# Side-chain edits in a minibinder against a CGNR zinc finger protein

The target was a CGNR zinc finger domain-containing protein from Pseudonocardia, possibly a single domain of it.

Target sequence: MRSVFLSGDLALDFIGTVSEWTSSRVELLARPRDLADWLVRAGLLDSARADAAELESARELRDALYRHVRALTEGRRTDAEAVAVINRAAGAAPPALALTARGAVSRTGDVAAALGEVARAGITLAEPSRRALIGWCDDGTCTRAFLDLSRGRRRRWCGMAGCGDKAKAAAYRRRHPTR

Starting binder: MSYRTERRINADANSLVQEEGARPERDLEEVIRLFYERYPPLPDATPEEVERLFREAYEAYRRRAR

Computed backbone of the complex, before any changes:
């Protein structure tokens, strides 16, 4: 239904805005407003506006983070191009925090500031204690990752609504080939 | 409920639901009770909001486990 924020880590949630990376590539951030909405729902900014260039930058970072997480879980070094993209994004000043008159937290900044937070979350996934928790959804077509916070490493699926529906629809068509 | 709180509850719910397994509605209530036992209070989330998020995680899990 609504949330793509199921993984326990901001960078993994961001990577999950594409599903099926290795096949159909279902894109959740189709337009600049989709990115803006994602940044607000991630809790990074109170409000956001994005343009086409910022969306392109976000997608570039997402691709780099995907390669980074793949490398971490496969026991390989992240490629130099991905490292450069991640580190450049991580260099942005973070969103400004302020207390409101009512004592609430205000978060203001631009898209680059918010993406910097995402990049820094991705960098910290390289720490051994966090890397050890990374799991991939057991659905063979889903390429979403999560932190497995369960006792005994029991989390097997991302939890996204609709995950697995494509495989079930394909199995139905094989049994009923009139389509 | 803030988006940051929702994000935290979603992550905990998906891990906890898959740890405890898919069960009838009564089992969902037990998983929610365990969440309140294991984790710090989240005062900006109502019990109804927590239940909704846990139900969503439970429904997603049940669809996979069938």
């Amino acid at each position: 239904m609504r949330s793509v924020f199921l993984s326990g880590d901001l960078a993994l949630d961001f990577i999950g805005t594409v599903s099926e990376w290795t096949s159909s590539r279902v894109e959740l951030l189709a337009r600049p407003r989709d990115l803006a909405d994602w940044l607000v729902r991630a809790g990074l900014l109170d409000s956001a506006r994005a343009d086409a260039a910022e969306l392109e930058s976000a997608r570039e970072l997402r691709d780099a983070l995907y390669r980074h997480v793949r490398a971490l879980t496969e026991g390989r070094r992240t490629d130099a191009e991905a490292v450069a993209v991640i580190n450049r994004a991580a260099g942005a000043a973070p969103p400004a925090l302020a207390l409101t008159a009512r004592g609430a937290v205000s978060r203001t900044g631009d898209v680059a500031a918010a993406l910097g937070e995402v990049a820094r979350a991705g960098i910290t996934l390289a720490e051994p204690s966090r890397r050890a928790l990374i799991g991939w959804c057991d659905d063979g077509t889903c390429t979403r990752a999560f932190l497995d916070l369960s006792r005994g490493r029991r989390r097997r699926w991302c939890g996204m609504a609709g995950c697995g529906d494509k495989a079930k629809a394909a199995a139905y068509r094989r049994r009923h080939p009139t389509r | 409920m803030s988006y940051r709180t929702e994000r935290r509850i979603n992550a905990d719910a998906n891990s906890l639901v898959q740890e405890e397994g898919a069960r009838p509605e009564r089992d969902l209530e037990e998983v929610i009770r365990l969440f309140y036992e294991r984790y710090p209070p989240l005062p900006d989330a109502t019990p109804e909001e927590v239940e909704r998020l846990f139900r969503e995680a439970y429904e997603a899990y049940r669809r996979r486990a069938r």

Every structure and every effect on binding described here came from computation, not from experiment.

## R64H

The edit R64H, in the binder's fourth helix, was predicted to improve binding. The arginine had lain against target D139 and W157, forming a salt bridge with D139 and a hydrogen bond to the backbone of C163. The histidine gave up the salt bridge, but it hydrogen-bonded to target W157 and rested against both W157 and C163. Elsewhere, binder E56 gained a backbone hydrogen bond with target R2.

A compact polar ring may have suited this spot beside a tryptophan better than a long, flexible cation, since an exposed salt bridge often contributes little. The variant became the incumbent, the design against which the next edits were judged.

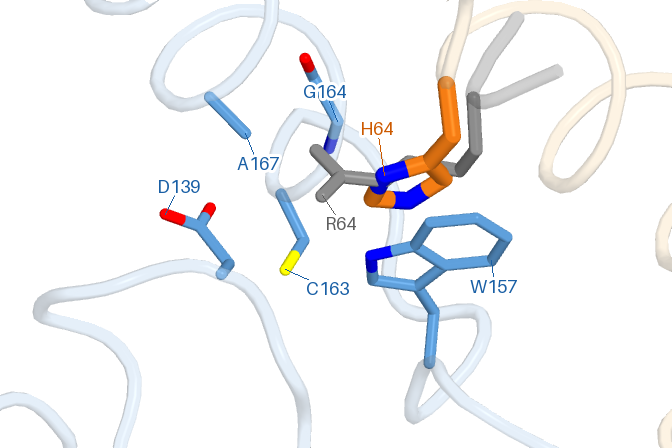
R64H beside target D139, W157 and C163, with the old side chain in gray, the new one in orange and the target's residues in blue. Here and below, any dashes link polar atoms that lie close in one sampled model; a bond that most other predictions lack is treated as absent in the text.

## N14S and L53Y

With N14S in the first helix and L53Y in the fourth, the variant ranked far worse. Binder N14 had rested against target R155, whereas L53 had made no lasting contact with the target. The edited binder could not be placed with confidence, so there were no new contacts to compare. Serine may have been too short to reach R155, or tyrosine may have disturbed the binder's own fold, but the effects could not be separated. Neither edit was kept.

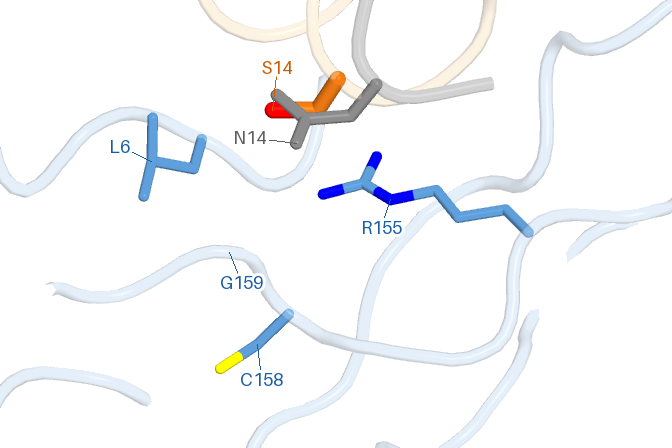
N14S with target L6, R155, C158 and G159.

## R7F and D12L

Together, R7F and D12L in the first helix were predicted to boost binding. Binder R7 had lain against target F5 and L10 and donated a hydrogen bond to the backbone of A42. The phenylalanine lacked that bond and made nonpolar contact with F5 and A42. Binder D12 had only grazed target L149, while the leucine settled against it. The binder also lost the contact of Y3 with target R41, the bond from E56 to target R2, and a potentially repulsive approach of R4 to target R107.

Both edits replaced a charge with a hydrophobic side chain next to hydrophobic target residues, which plausibly buried more nonpolar surface at less cost in displaced water. Neither was tested alone, so the credit belonged to the pair. Both joined R64H in the incumbent.

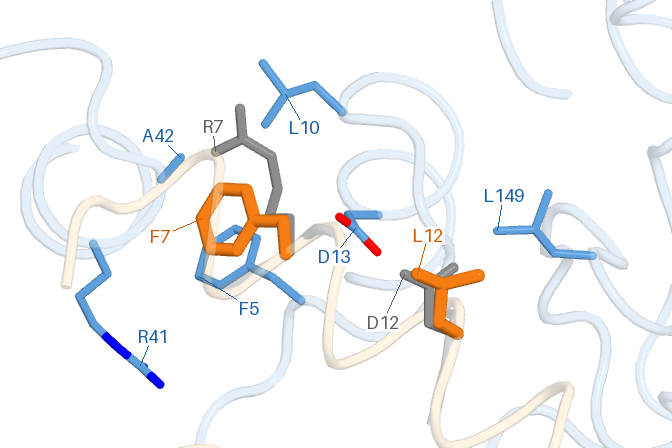
R7F and D12L among target F5, L10, A42 and L149.

## E19Y and H64M

Combining E19Y with H64M was computed to be highly unfavorable. In the incumbent, binder E19 of the first helix lay along target S150 and R151 and hydrogen-bonded to the R151 backbone. Binder H64 by now touched target D139, W157 and C163, with hydrogen bonds to W157 and the C163 backbone. The variant yielded no reliable bound structure.

Tyrosine is a bulky, uncharged substitute for a carboxylate beside an arginine-rich loop, and methionine cannot reproduce the hydrogen bonding of histidine. Either change could have been responsible, and the incumbent retained E19 and H64.

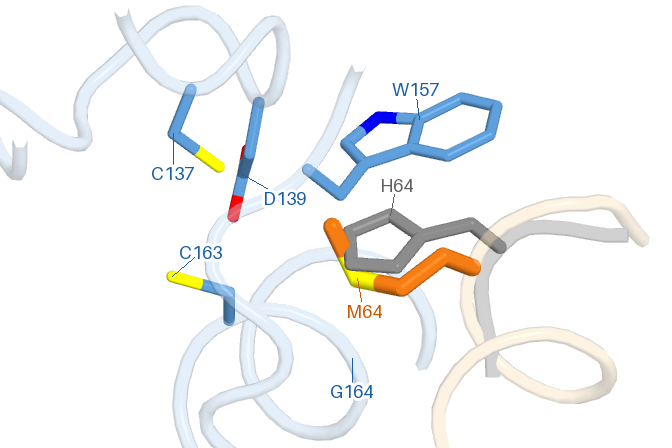
H64M near target D139, W157 and C163.

## N10S and R62K

The modelled interaction became much weaker with N10S and R62K. Binder N10, in the first helix, had hydrogen-bonded to target S3 and the backbone of F5 while touching L6. Serine kept only the contact with L6. Position 62, in the fourth helix, stayed clear of the target as either arginine or lysine, and binder R4 moved back near the like-charged target R107.

The lost hydrogen bonds were the likeliest cause, because the asparagine amide reaches farther than a serine hydroxyl and can donate and accept at separate atoms. A contribution from R62K could not be excluded, and both edits were dropped.

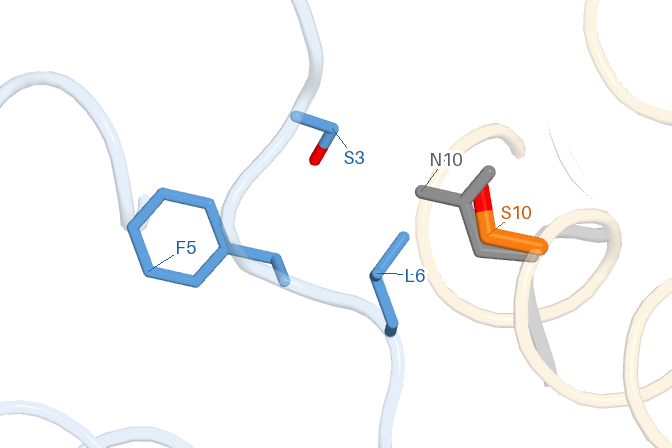
N10S facing target S3, F5 and L6.

## P24A

The variant carrying P24A, in the binder's second helix, ranked better. Neither proline nor alanine engaged the target, but contacts shifted elsewhere. Binder E19 gained a hydrogen bond to the backbone of target G152 while ceasing to lie against R151, and binder Y39 gained one to the backbone of target L149. Binder H64 lost its hydrogen bond to target W157, which suggested that this bond was not essential.

Removing the rigid proline may have let the binder settle more closely along the target's L149 to G152 loop, although any such effect was indirect. P24A was carried into the incumbent.

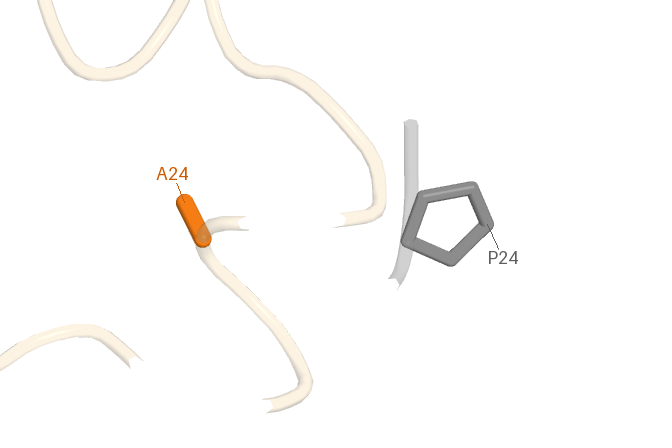
P24A, with the old binder superposed on the new pose and no target residue near enough to draw.

## A11V

A11V, in the first helix, was predicted to impair binding. The alanine had only brushed target L6, S7, G8, L149 and R155. Valine pressed against S7, G8, L147 and L149, while binder F7 lost a contact with target L10 that it had in the incumbent.

The fuller contact at position 11 thus brought no benefit. A branched side chain may have crowded a shallow site lined partly by target backbone, and valine is also less suited to a helix than alanine. The edit was not adopted.

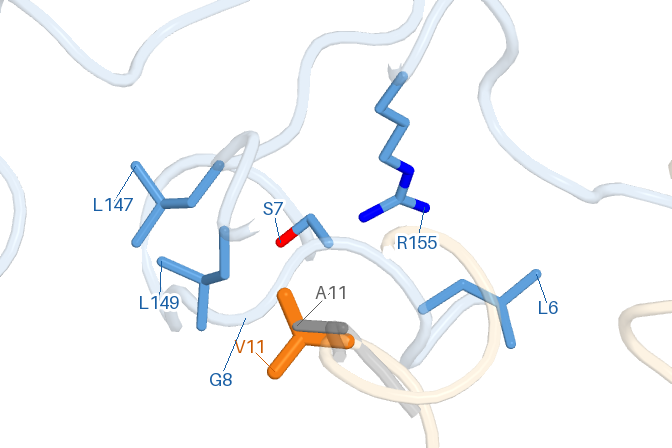
A11V surrounded by target S7, G8, L147 and L149.

## R23E

Reversing a charge in the second helix with R23E was computed to be unfavorable. Neither residue made a stable contact with the target, yet the binder shifted its pose. Binder Y3 left target G43 for G8 and D9, hydrogen-bonding to the D9 backbone. Binder F7 lost target L10, and binder N10 lost its hydrogen bond to target S3.

The new contacts apparently did not make up for the old ones, though why this distant edit moved the binder was unclear. The incumbent kept R23.

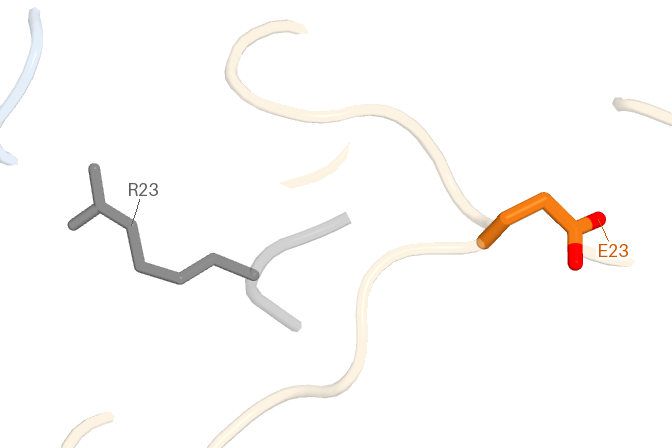
R23E, with the old binder overlaid on the new pose and no target residue within drawing range.

## A11V and R26P

When A11V was paired with R26P in the second helix, predicted binding was essentially unchanged. Valine again went beyond the light touch of alanine, meeting target S7, G8 and L149, though not L147. Position 26 lay away from the target before and after. Binder Y3 gained contact with target R41, E6 a hydrogen bond to target S3, and E19 contact with target R151. In exchange, the contact of binder F7 with target L10 disappeared, as did the bonds from binder E19 and Y39 to the target backbone at G152 and L149.

Because A11V alone had ranked worse, R26P seemed to offset it, perhaps by adjusting how the first helix sat. With no net gain, the incumbent stood.

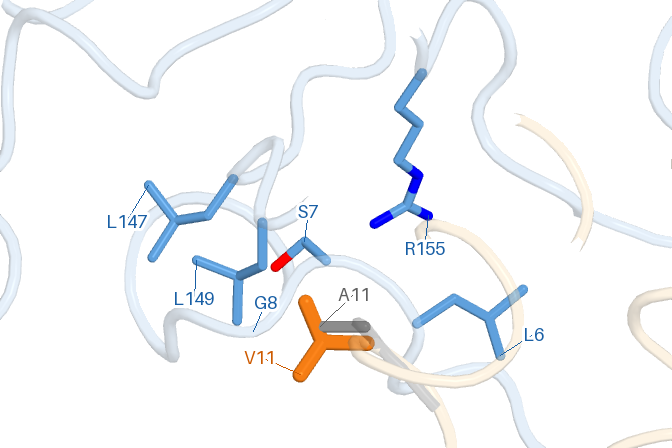
A11V near target S7, G8, L147 and L149.

## L16F

L16F was predicted to diminish binding sharply. This position in the first helix had no persistent target contact with either side chain. Binder E19 regained contact with target R151, but F7 lost target L10 and Y39 lost its bond to the target L149 backbone.

Similar shifts had accompanied the preceding neutral variant, so they did not account for so large a decline. The larger ring may instead have strained the binder's own packing next to the interface residue S15. Leucine was retained.

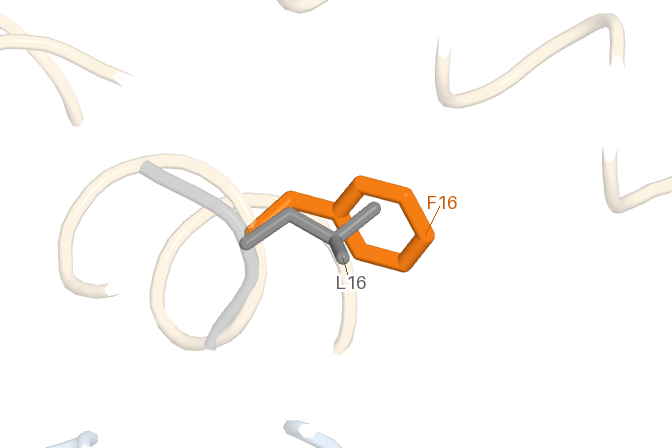
L16F, with no target residue close enough to show.

## G21A

Adding a methyl group through G21A, in the loop after the first helix, made the modelled interaction far weaker. Neither residue held any contact with the target. Binder R63 gained a hydrogen bond to the target C163 backbone and H64 recovered its bond to target W157, while F7 lost target L10.

These contacts did not explain the result. Glycine at the end of a helix often adopts backbone angles that are costly for other residues, so alanine may have strained the turn. The edit was discarded.

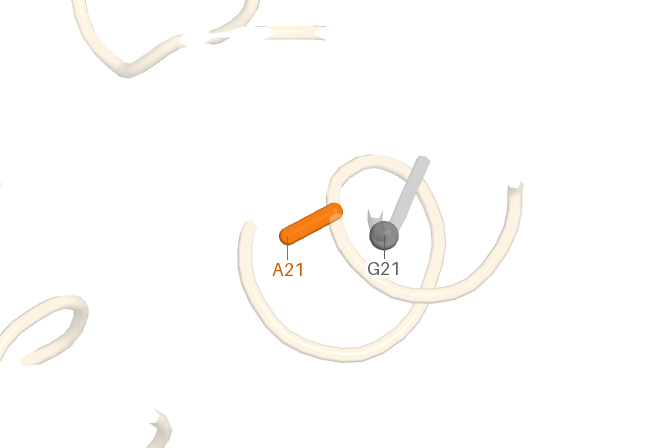
G21A, with no target residue in the vicinity to draw.

## F54V

The F54V variant, edited in the fourth helix, ranked worse. Position 54 remained out of contact with the target. Binder Y3 and E19 picked up target R41 and R151, respectively, while F7 lost target L10 and Y39 its bond to the target L149 backbone.

The contacts offered no clear cause. Trading a large aromatic ring for valine could have left a gap between the binder's helices and loosened the support for its binding face. F54 stayed in the incumbent.

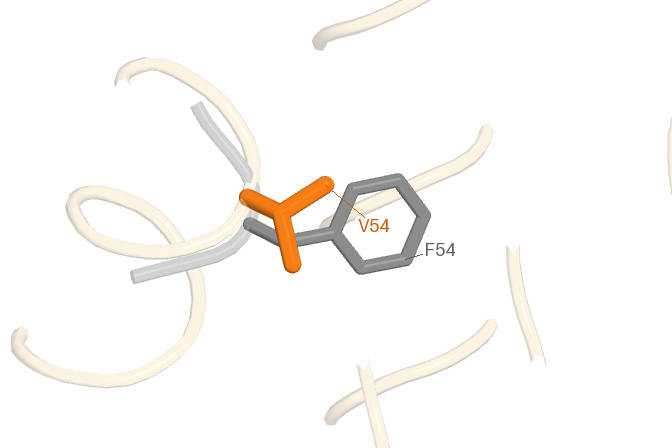
F54V, with no target residue near enough to appear.

## N14W

On its own, N14W was predicted to impair binding severely. The asparagine in the first helix had rested against target R155, and with tryptophan no dependable pose emerged. Tryptophan can stack well on arginine, but here the indole may simply have lacked room. Along with the earlier serine variant, which also carried L53Y, this suggested a preference for a polar side chain of moderate size. N14 was kept.

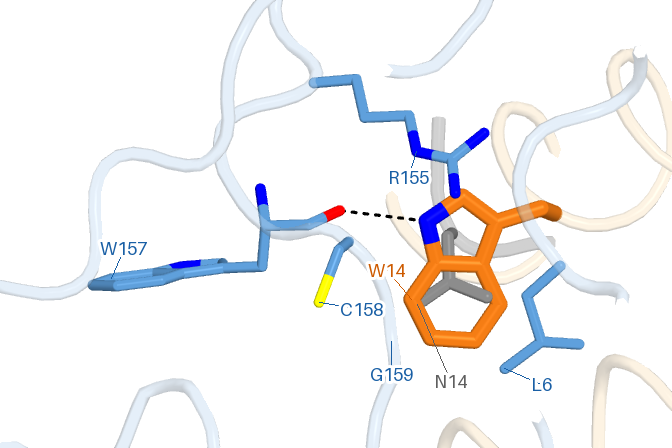
N14W alongside target L6, R155, W157 and G159.

## L28F

The modelled interaction weakened with L28F, in the third helix. Neither leucine nor phenylalanine was in regular contact with the target, and the only interface change was the separation of binder F7 from target L10. That loss had also occurred in the neutral variant, so it explained little. Extra bulk within the binder was a possible cause, and the incumbent was unchanged.

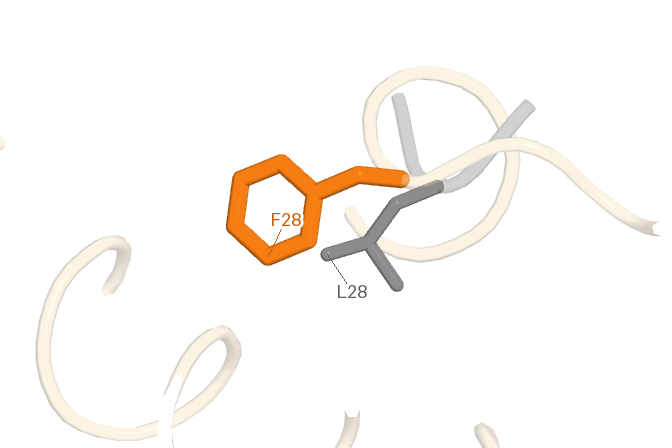
L28F, with no target residue lying close enough to include.

## A11D and R63Y

A11D and R63Y together were computed to be strongly unfavorable. Where alanine had made only glancing contact, the aspartate met target S7, G8 and L149 and formed a salt bridge with R155. In the fourth helix, binder R63 had sat near the like-charged target R2, and the tyrosine lay instead on target A161 and G162. Binder H64 exchanged its contact with target C163 for a hydrogen bond to the M160 backbone, and binder E19 regained target R151.

Gaining a salt bridge and removing a repulsion were therefore not enough. Enclosing a carboxylate in a tight, partly nonpolar site may have cost more than the bridge returned, or the tyrosine may have displaced H64. Neither edit could be singled out, and neither was carried forward.

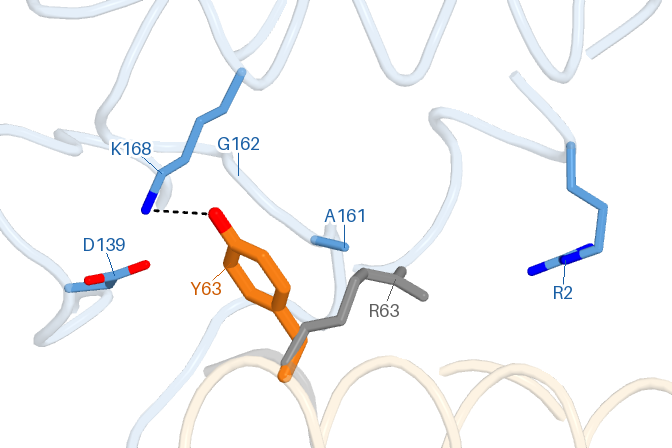
R63Y with target R2, D139, A161 and G162.

## A11Y

The A11Y variant ranked far worse. Alanine had fitted lightly among target L6, S7, G8, L149 and R155, whereas the tyrosine left the complex without a credible arrangement. The result was consistent with a cramped site in which valine was at best tolerated and an aromatic ring did not fit. A11 was retained.

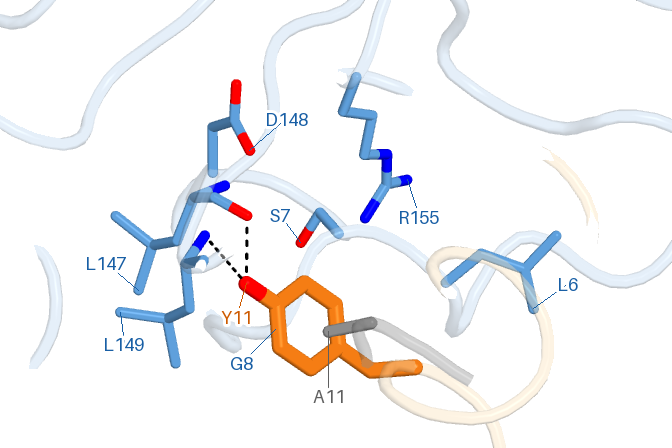
A11Y amid target L6, S7, G8, L147, L149 and R155.

## The resulting design

The best design overall carried R7F, D12L, P24A and R64H. It ranked far better than the starting binder, and its interface was predicted with confidence.

Final sequence: MSYRTEFRINALANSLVQEEGARAERDLEEVIRLFYERYPPLPDATPEEVERLFREAYEAYRRHAR

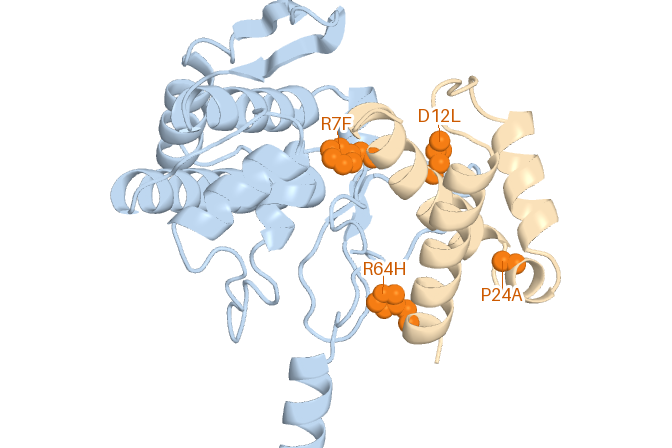
The whole final complex, with the target in pale blue, the binder in pale orange and the side chains that differ from the start as orange spheres.

## What the predictions favored against this target

The binder's first helix carried most of the modelled interface. The predictions favored hydrophobic side chains at positions 7 and 12, introduced as a pair, with F7 against target F5, L10 and A42 and L12 against target L149. Between them, they favored the amide of N10, bonded to target S3 and the F5 backbone, and a small residue at position 11. Binder N14 beside target R155 and E19 bonded to the target backbone at R151 and G152 appeared worth preserving, although the evidence for N10 and E19 came from paired edits. Binder S15 and Y39 hydrogen-bonded to the target L149 backbone, and Q18 to that of R156 and W157, but these positions were never varied.

The fourth helix supplied another patch, with A60 on target G159 and Y61 on target W157. There, histidine was preferred to arginine at position 64, where it finally lay among target D139, W157 and C163 and hydrogen-bonded to D139.

The predictions argued against bulky side chains at binder positions 11 and 14, and against assuming that an added contact or salt bridge was a gain. Away from the interface, they favored alanine over proline at position 24 and the retention of L16, G21, R23, L28 and F54, probably because these residues helped to hold the binding face in shape.